# Minibinder variants against a TonB family protein

The target is an energy transducer TonB family protein from Pseudomonadota.

Target sequence: MGRYVGLLRPMIQQNLHVPAALRAMGLSGKATVEFEISPTGQLLWAKIIQPSPLSAVNRAALAAVKDGGFPPFLKKMPQRNTVFQIDVEVGAGSS

Starting binder: SNPLAILAQDFSEDEFNEIMDEIVEILRELGGGGDDDPDVNKLIVKILKKMAKHFSPQDQKHFEKYLKKWLKKKKQ

Predicted starting complex, target first:
């Protein structure tokens, strides 16, 4: 569901805490996180499926998803636990 | 404008050590190595000291105090 994912992406990006080391070095990276959410917005699990070569990026990306307070599913969505994949960009120059 | 100025901030010793550990980890990963190499650590410290020379005298003192403590913690 593209509309619900569009809500998730900015929420995850707002939870993102860019590690001080990445900021200090002017570095950024991207990791793809796979996670499952219940219809009420409860996170069930999260894992990295496409890692950055930088461990600091992977840790920050995973933490941003795990700290997410996700909204309930939209009424038109199937009301079943659903797996999502989102690219999380981490760093001083993220975009 | 100096990206290392974050290391001159009023961090606790523990916060400084965590940031230094991450910087060293990143430098190892960029260099293709996975293992802790004392010679790489010494080179990193030398580079960081050179860049810190542009800090104010007080910021230099703060940075070097914690850098010495971090180095002692890594010495075996």
């Amino acid at each position: 569901m593209g509309r619900y994912v569009g809500l998730l992406r900015p929420m995850i990006q707002q939870n993102l805490h860019v590690p001080a080391a990445l900021r200090a070095m002017g570095l950024s990276g991207k990791a793809t996180v796979e996670f499952e959410i219940s219809p009420t917005g409860q996170l069930l699990w999260a894992k990295i499926i496409q890692p950055s070569p930088l461990s600091a990026v992977n840790r920050a990306a995973l933490a941003a998803v795990k700290d997410g307070g996700f909204p309930p599913f939209l009424k038109k969505m199937p009301q079943r636990n659903t797996v999502f994949q989102i690219d999380v960009e981490v760093g001083a120059g993220s975009s | 404008s100096n990206p290392l100025a974050i290391l001159a901030q009023d961090f606790s010793e523990d916060e400084f050590n965590e940031i230094m550990d991450e910087i060293v980890e990143i430098l190892r990963e960029l260099g293709g190595g996975g293992d802790d190499d004392p010679d790489v650590n010494k080179l990193i410290v030398k580079i960081l000291k050179k860049m810190a020379k542009h800090f104010s005298p007080q910021d230099q003192k703060h940075f070097e105090k914690y850098l010495k403590k971090w180095l002692k913690k890594k010495k075996q």

All structures and binding effects here are model predictions, and experiments could show otherwise.

## p.Ile23Leu + p.Glu29Phe

Set against the starting design, this variant is predicted to bind less well. Originally, helix 2 rests Ile23 on the target's Ala21 and Met25, while Glu29 touches target Leu54 and hydrogen-bonds to Ser55. Phenylalanine cannot make those bonds, but the variant has no reliable placement, so the cause stays open.

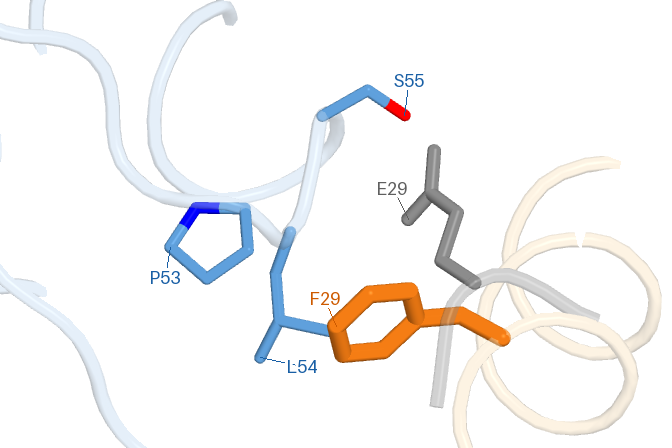
The p.Glu29Phe site beside target Pro53, Leu54 and Ser55, with the old side chain gray, the new one orange and target residues blue. These views use one predicted model apiece and draw its polar contacts as dashes; the text follows the consensus of the predictions, so the two can differ.

## p.Glu22Asp + p.Ile23Leu + p.Leu30Lys

These mutations likely leave binding on par with the starting design, which remains the working design. The pose changes, however. Residue 22 trades its salt bridge with target Arg59 for contact with Leu54 and hydrogen bonds to Ser55. Leu23 only grazes target Leu54, which residue 30 no longer reaches.

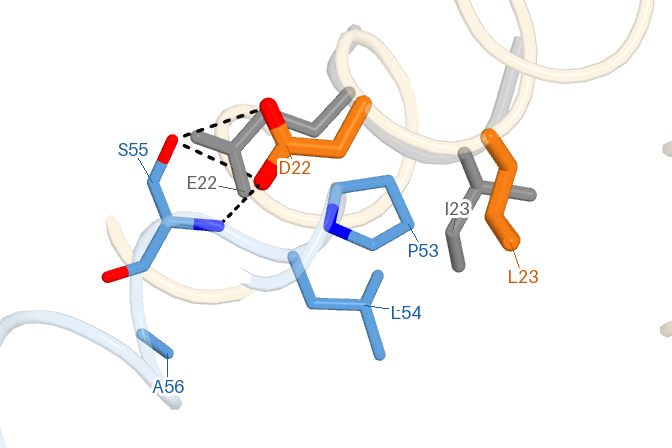
p.Glu22Asp and p.Ile23Leu near target Pro53, Leu54, Ser55 and Ala56, with the old binder overlaid on the new pose.

## p.Ile19Thr + p.Ile23Leu + p.Asp35Glu

Predicted binding is equivalent to the working design's, and the mutations are not kept. Thr19 still meets target Ala20, Leu23 still covers Ala21 and Met25, and loop residue 35 stays off the interface. Both helix positions seem to tolerate these modest changes of shape.

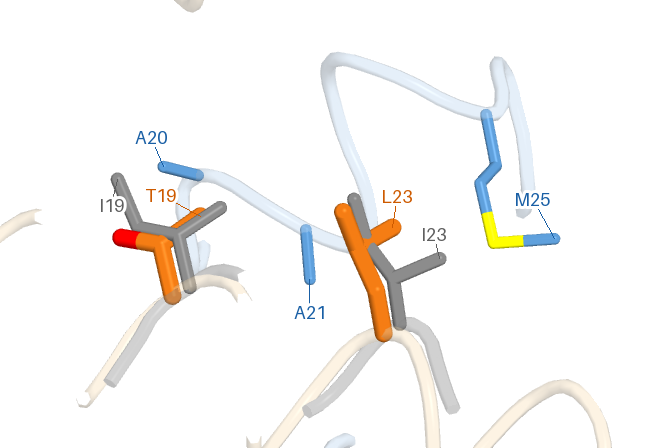
p.Ile23Leu and p.Ile19Thr with target Ala20, Ala21 and Met25.

## p.Glu22Asp + p.Asp39Glu

With this pair applied, binding is presumably enhanced, and the variant becomes the working design. Asp22 keeps the salt bridge to target Arg59 with a shorter side chain, while residue 39 in helix 3 remains away from the target. A less flexible acid may pair at lower cost, though neither mutation is isolated.

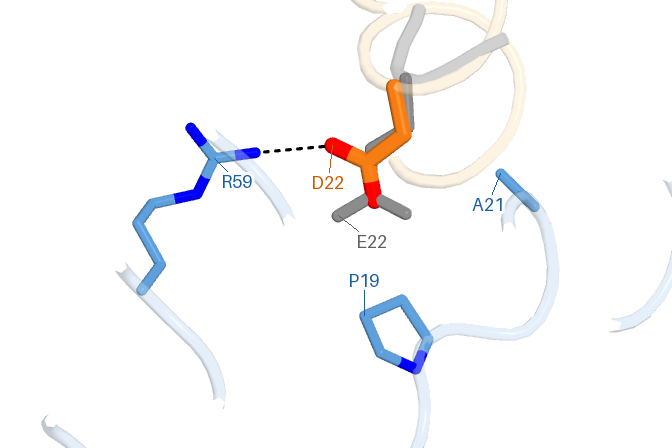
p.Glu22Asp with target Pro19, Ala21 and Arg59.

## p.Leu4Val + p.Glu25Asp + p.Glu29Lys

Modelled binding is inferior to the working design's. Residue 25 leaves target Arg59 and takes over the Ser55 hydrogen bonds from residue 29, whose lysine now bonds to the backbone of target Pro53. Val4 loses a faint contact with target Met25. Binder Glu18 picks up Arg59, but Ile26 lets go of target Ala21 and Leu22, and this looser hydrophobic fit may explain the decline.

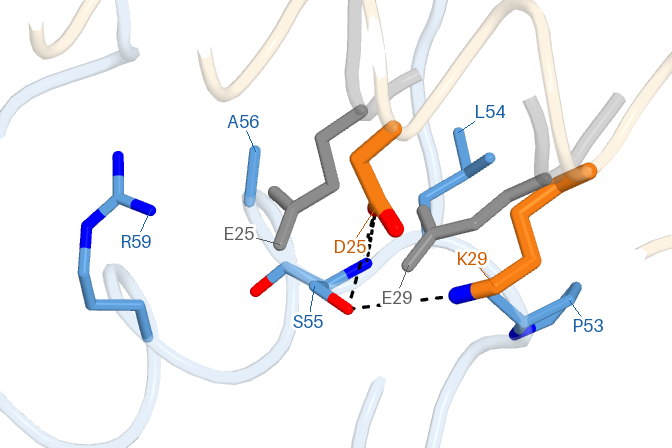
p.Glu29Lys and p.Glu25Asp with target Pro53, Leu54, Ser55, Ala56 and Arg59.

## p.Ile26Leu + p.Leu30Ile

This is likely a much poorer binder than the working design, and it cannot be placed with certainty. Ile26 normally nestles among the target's Ala21, Leu22, Met25 and Ala56, with Leu30 nearby. Both mutations only move a side-chain branch, suggesting that shape matters at one or both sites.

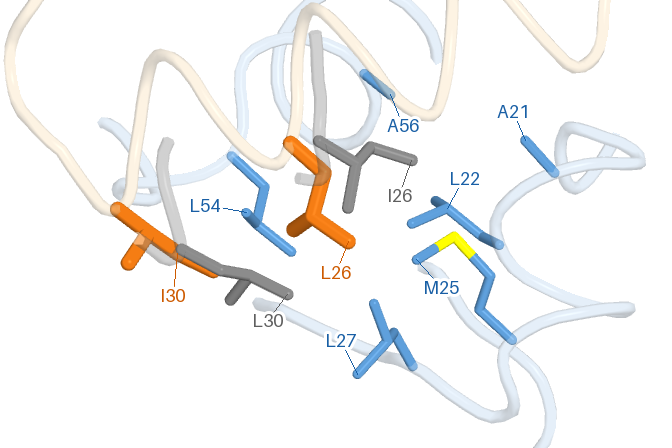
p.Ile26Leu and p.Leu30Ile overlaid on the earlier pose, with target Ala21, Leu22, Met25, Leu27, Leu54 and Ala56.

## p.Ile19Thr + p.Glu29Phe + p.Asp35Pro

Predicted binding is stronger, and all three mutations enter the working design. Phe29 gives up the Ser55 hydrogen bonds to lie against target Pro53 and Leu54, a nonpolar surface suited to a ring. Thr19 shifts from target Ala20 to Ala21, and Pro35 makes no contact.

Helix 1 gains contacts with target Arg23 and Ala24, while Glu25 loses target Arg59 and Ile26 loses Leu22 and Ala56. Phe29 also appears in the weaker first variant, so its value probably depends on the surrounding sequence.

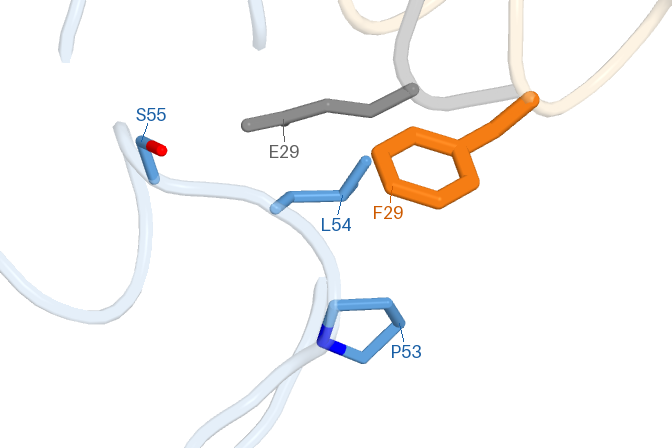
p.Glu29Phe with target Pro53, Leu54 and Ser55.

## p.Ile23Leu + p.Gly31Leu

Binding is expected to improve with this pair, which is carried forward. Leu23 covers target Ala21 and Met25 as isoleucine did, and binder Ile26 regains target Leu22 while releasing Leu27. Leu31 does not reach the target. Leucine favors helices more than glycine does, so a steadier helix 2 is one possible reason.

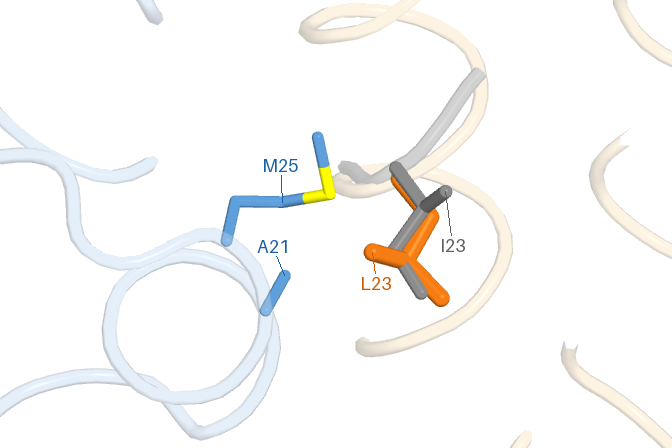
p.Ile23Leu with target Ala21 and Met25.

## p.Leu4Trp + p.Leu23Tyr

Compared with the working design, this variant has far inferior predicted binding. Trp4 loses leucine's contact with target Ala24. Tyr23 reaches that alanine as well as Ala21 and Met25, but binder Phe11 and Thr19 come away from target Ala20 and Ala21. The larger ring may hold its neighbors off the target helix.

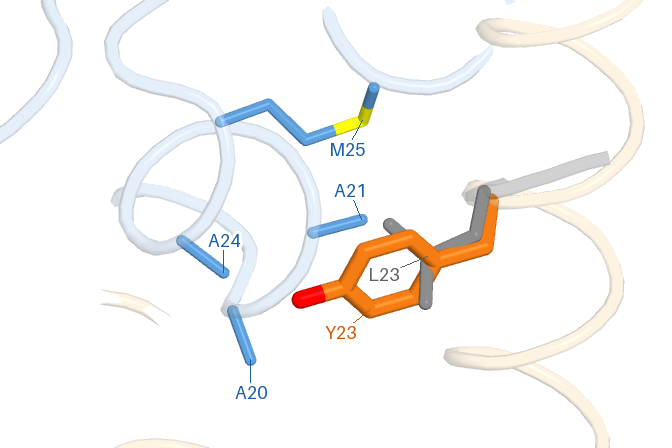
p.Leu23Tyr with target Ala20, Ala21, Ala24 and Met25.

## p.Leu30Lys + p.Leu43Glu + p.His62Phe

These mutations likely make a poorer binder than the working design. Leu30 brushes target Met25 and Leu27, whereas Lys30 leans on Met25 alone, and binder Leu4 loses target Ala24. Residues 43 and 62, in helices 3 and 4, never engage the target. Charging position 43 might disturb the binder's fold, but the contacts give no clear cause.

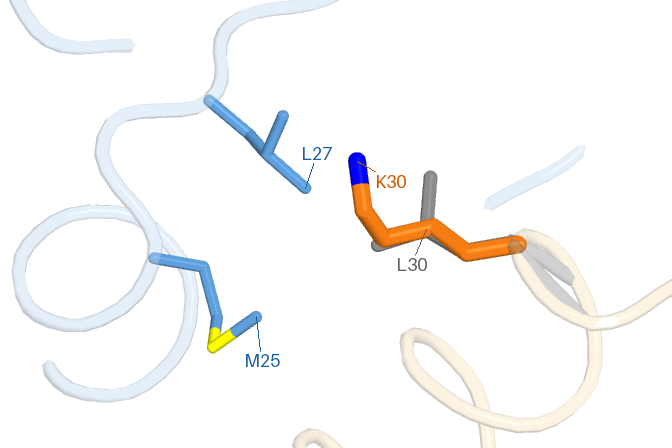
p.Leu30Lys with target Met25 and Leu27.

## p.Ile47Arg + p.Lys50Glu

This variant is modelled as stronger and becomes the working design. Neither helix 3 position touches the target before or after, but the binder's neighboring Met51 now reaches target Met25. Arg47 and Glu50 sit about one turn apart and could pair, so the benefit may come indirectly from settling that helix.

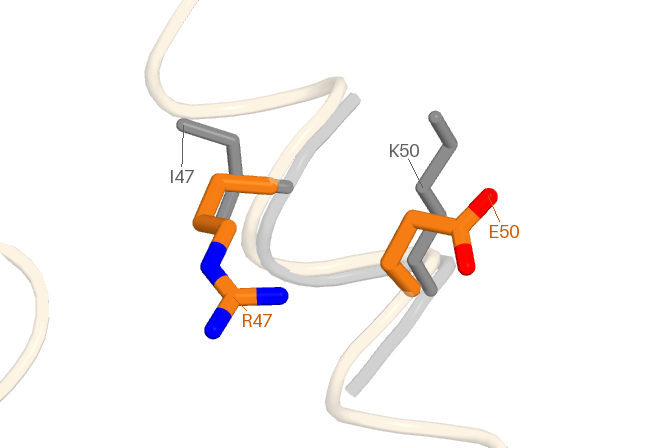
p.Ile47Arg and p.Lys50Glu, with no target residue near enough to draw.

## p.Asp22Asn + p.Met51Tyr

With these mutations, binding presumably falls sharply from that of the working design. Asn22 replaces the salt bridge to target Arg59 with a hydrogen bond, keeping Ala56 but losing Ala21. Tyr51 only skims target Met25, where methionine sat snugly. Both the lost charge and the stiffer ring could contribute.

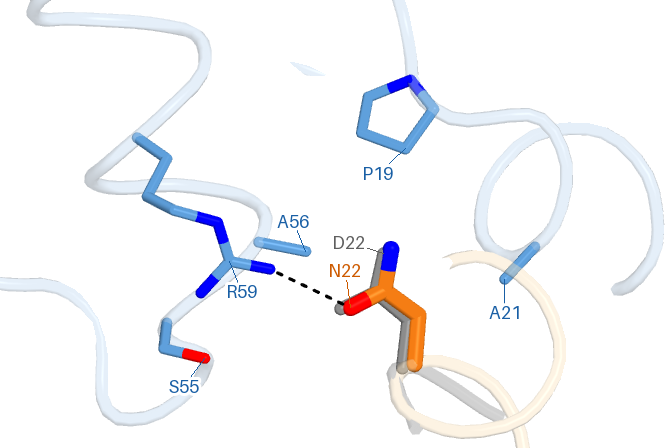
p.Asp22Asn with target Pro19, Ala21, Ser55, Ala56 and Arg59.

## p.Gln9Glu + p.Leu30Phe

Predicted binding is far inferior to the working design's, and no dependable pose emerges. Beforehand, loop residue Gln9 lightly touches target Ala20, and Leu30 rests on target Leu27. A ring may crowd the latter site, but its effect cannot be separated from the added charge.

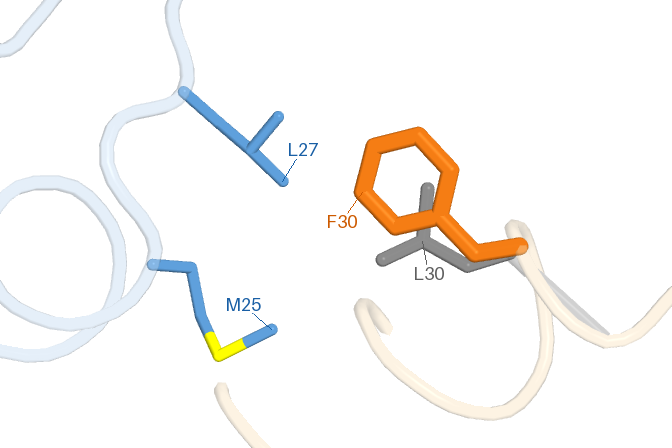
p.Leu30Phe overlaid on the earlier pose, with target Met25 and Leu27.

## p.Gln9Arg + p.Phe29Glu + p.Leu43Glu

This variant likely binds much less well than the working design. Glu29 restores the hydrogen bonds to target Ser55 and keeps Leu54, but leaves Pro53. Arg9 and Glu43 make no lasting contact. Binder Leu4 and Ile6 also lose target Ala24, and Phe11 loses Ala20, so the recovered bonds apparently fail to offset the nonpolar losses.

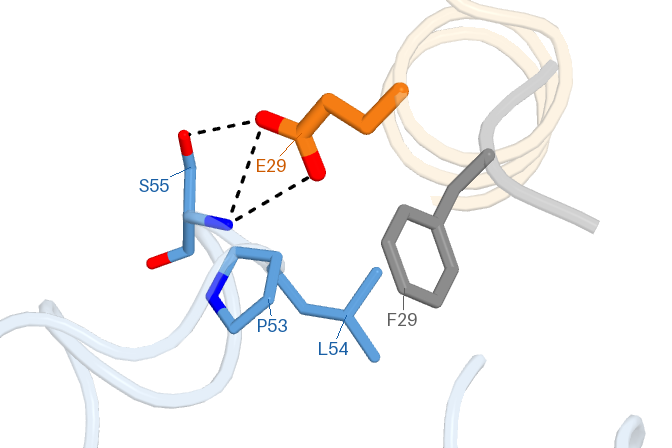
p.Phe29Glu with target Pro53, Leu54 and Ser55.

## p.Glu18Gln + p.Leu23Trp

Against the working design, modelled binding is much weaker. Gln18 still lies along target Arg59 but cannot form glutamate's salt bridge. Trp23 adds target Ala24 to its contacts, while binder Asp22 loses target Ala21. This echoes both the neutralized acid at 22 and the tyrosine at 23, and either effect could be responsible.

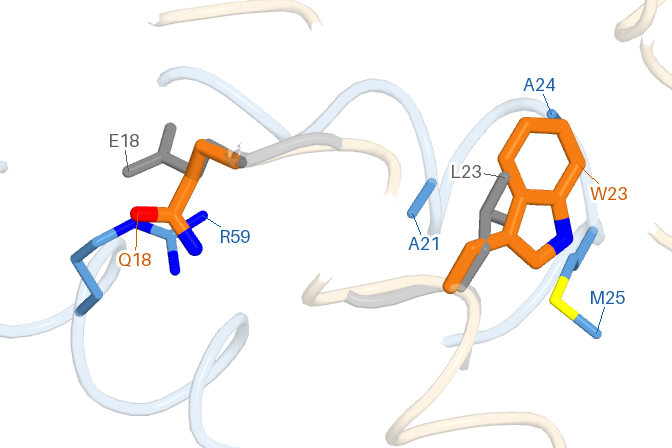
p.Leu23Trp and p.Glu18Gln with target Ala21, Ala24, Met25 and Arg59.

## p.Ile6Glu + p.Leu7Glu + p.Phe11Met

With these applied, binding is presumably greatly reduced, and the binder's position becomes uncertain. In the working design, Ile6 touches target Arg23 and Ala24, Leu7 touches Ala24, and Phe11 covers Ala20. Glutamates probably suit this alanine surface poorly and may also unsettle helix 1.

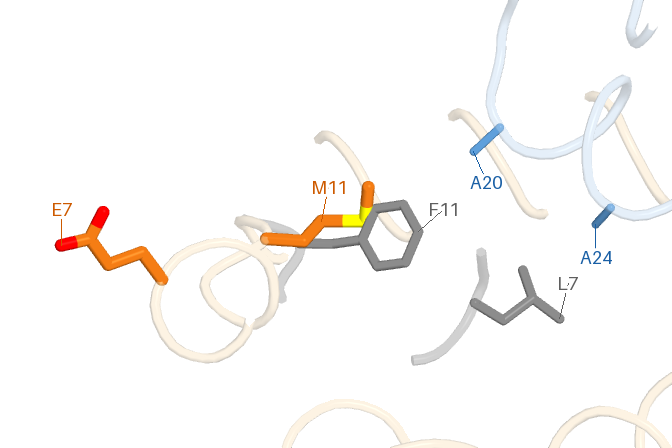
p.Phe11Met and p.Leu7Glu overlaid on the earlier pose, with target Ala20 and Ala24.

## The final design

The best design overall carries p.Ile19Thr + p.Glu22Asp + p.Ile23Leu + p.Glu29Phe + p.Gly31Leu + p.Asp35Pro + p.Asp39Glu + p.Ile47Arg + p.Lys50Glu. It is predicted to bind far better than the starting design, with a confidently modelled interface.

Final sequence: SNPLAILAQDFSEDEFNETMDDLVEILRFLLGGGPDDPEVNKLIVKRLKEMAKHFSPQDQKHFEKYLKKWLKKKKQ

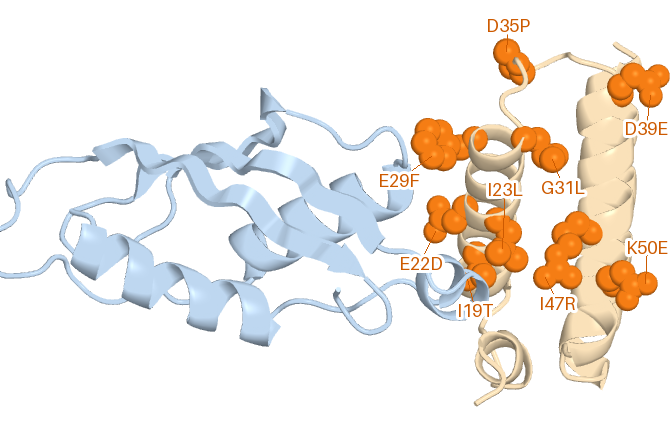
The whole final complex, with the target pale blue, the binder pale orange and side chains that differ from the start as orange spheres.

## What the target wants

The predictions favor close nonpolar cover of the target helix from Ala20 to Met25. Binder Pro3, Leu4, Ile6 and Leu7 gather around its Ala24, Phe11 covers Ala20, and Thr19 meets Ala21. Medium-sized aliphatic residues at binder positions 23 and 26 lie over target Ala21 and Met25, supported by Met51, while Leu30 reaches target Leu27.

Beside this patch, the favored arrangement has acids at binder positions 18 and 22 for target Arg59. Glu25 hydrogen-bonds to target Ser55, and Phe29 lies against Pro53 and Leu54. Positions away from the interface, such as 47 and 50, also appear to matter.

The predictions argue against large rings at binder positions 23, 30 and 51, neutral amides at 18 and 22, glutamate at 6, 7 or 43, and rebranching 26 and 30 together. Each of these is tested only alongside other mutations, so the individual cautions remain inferences.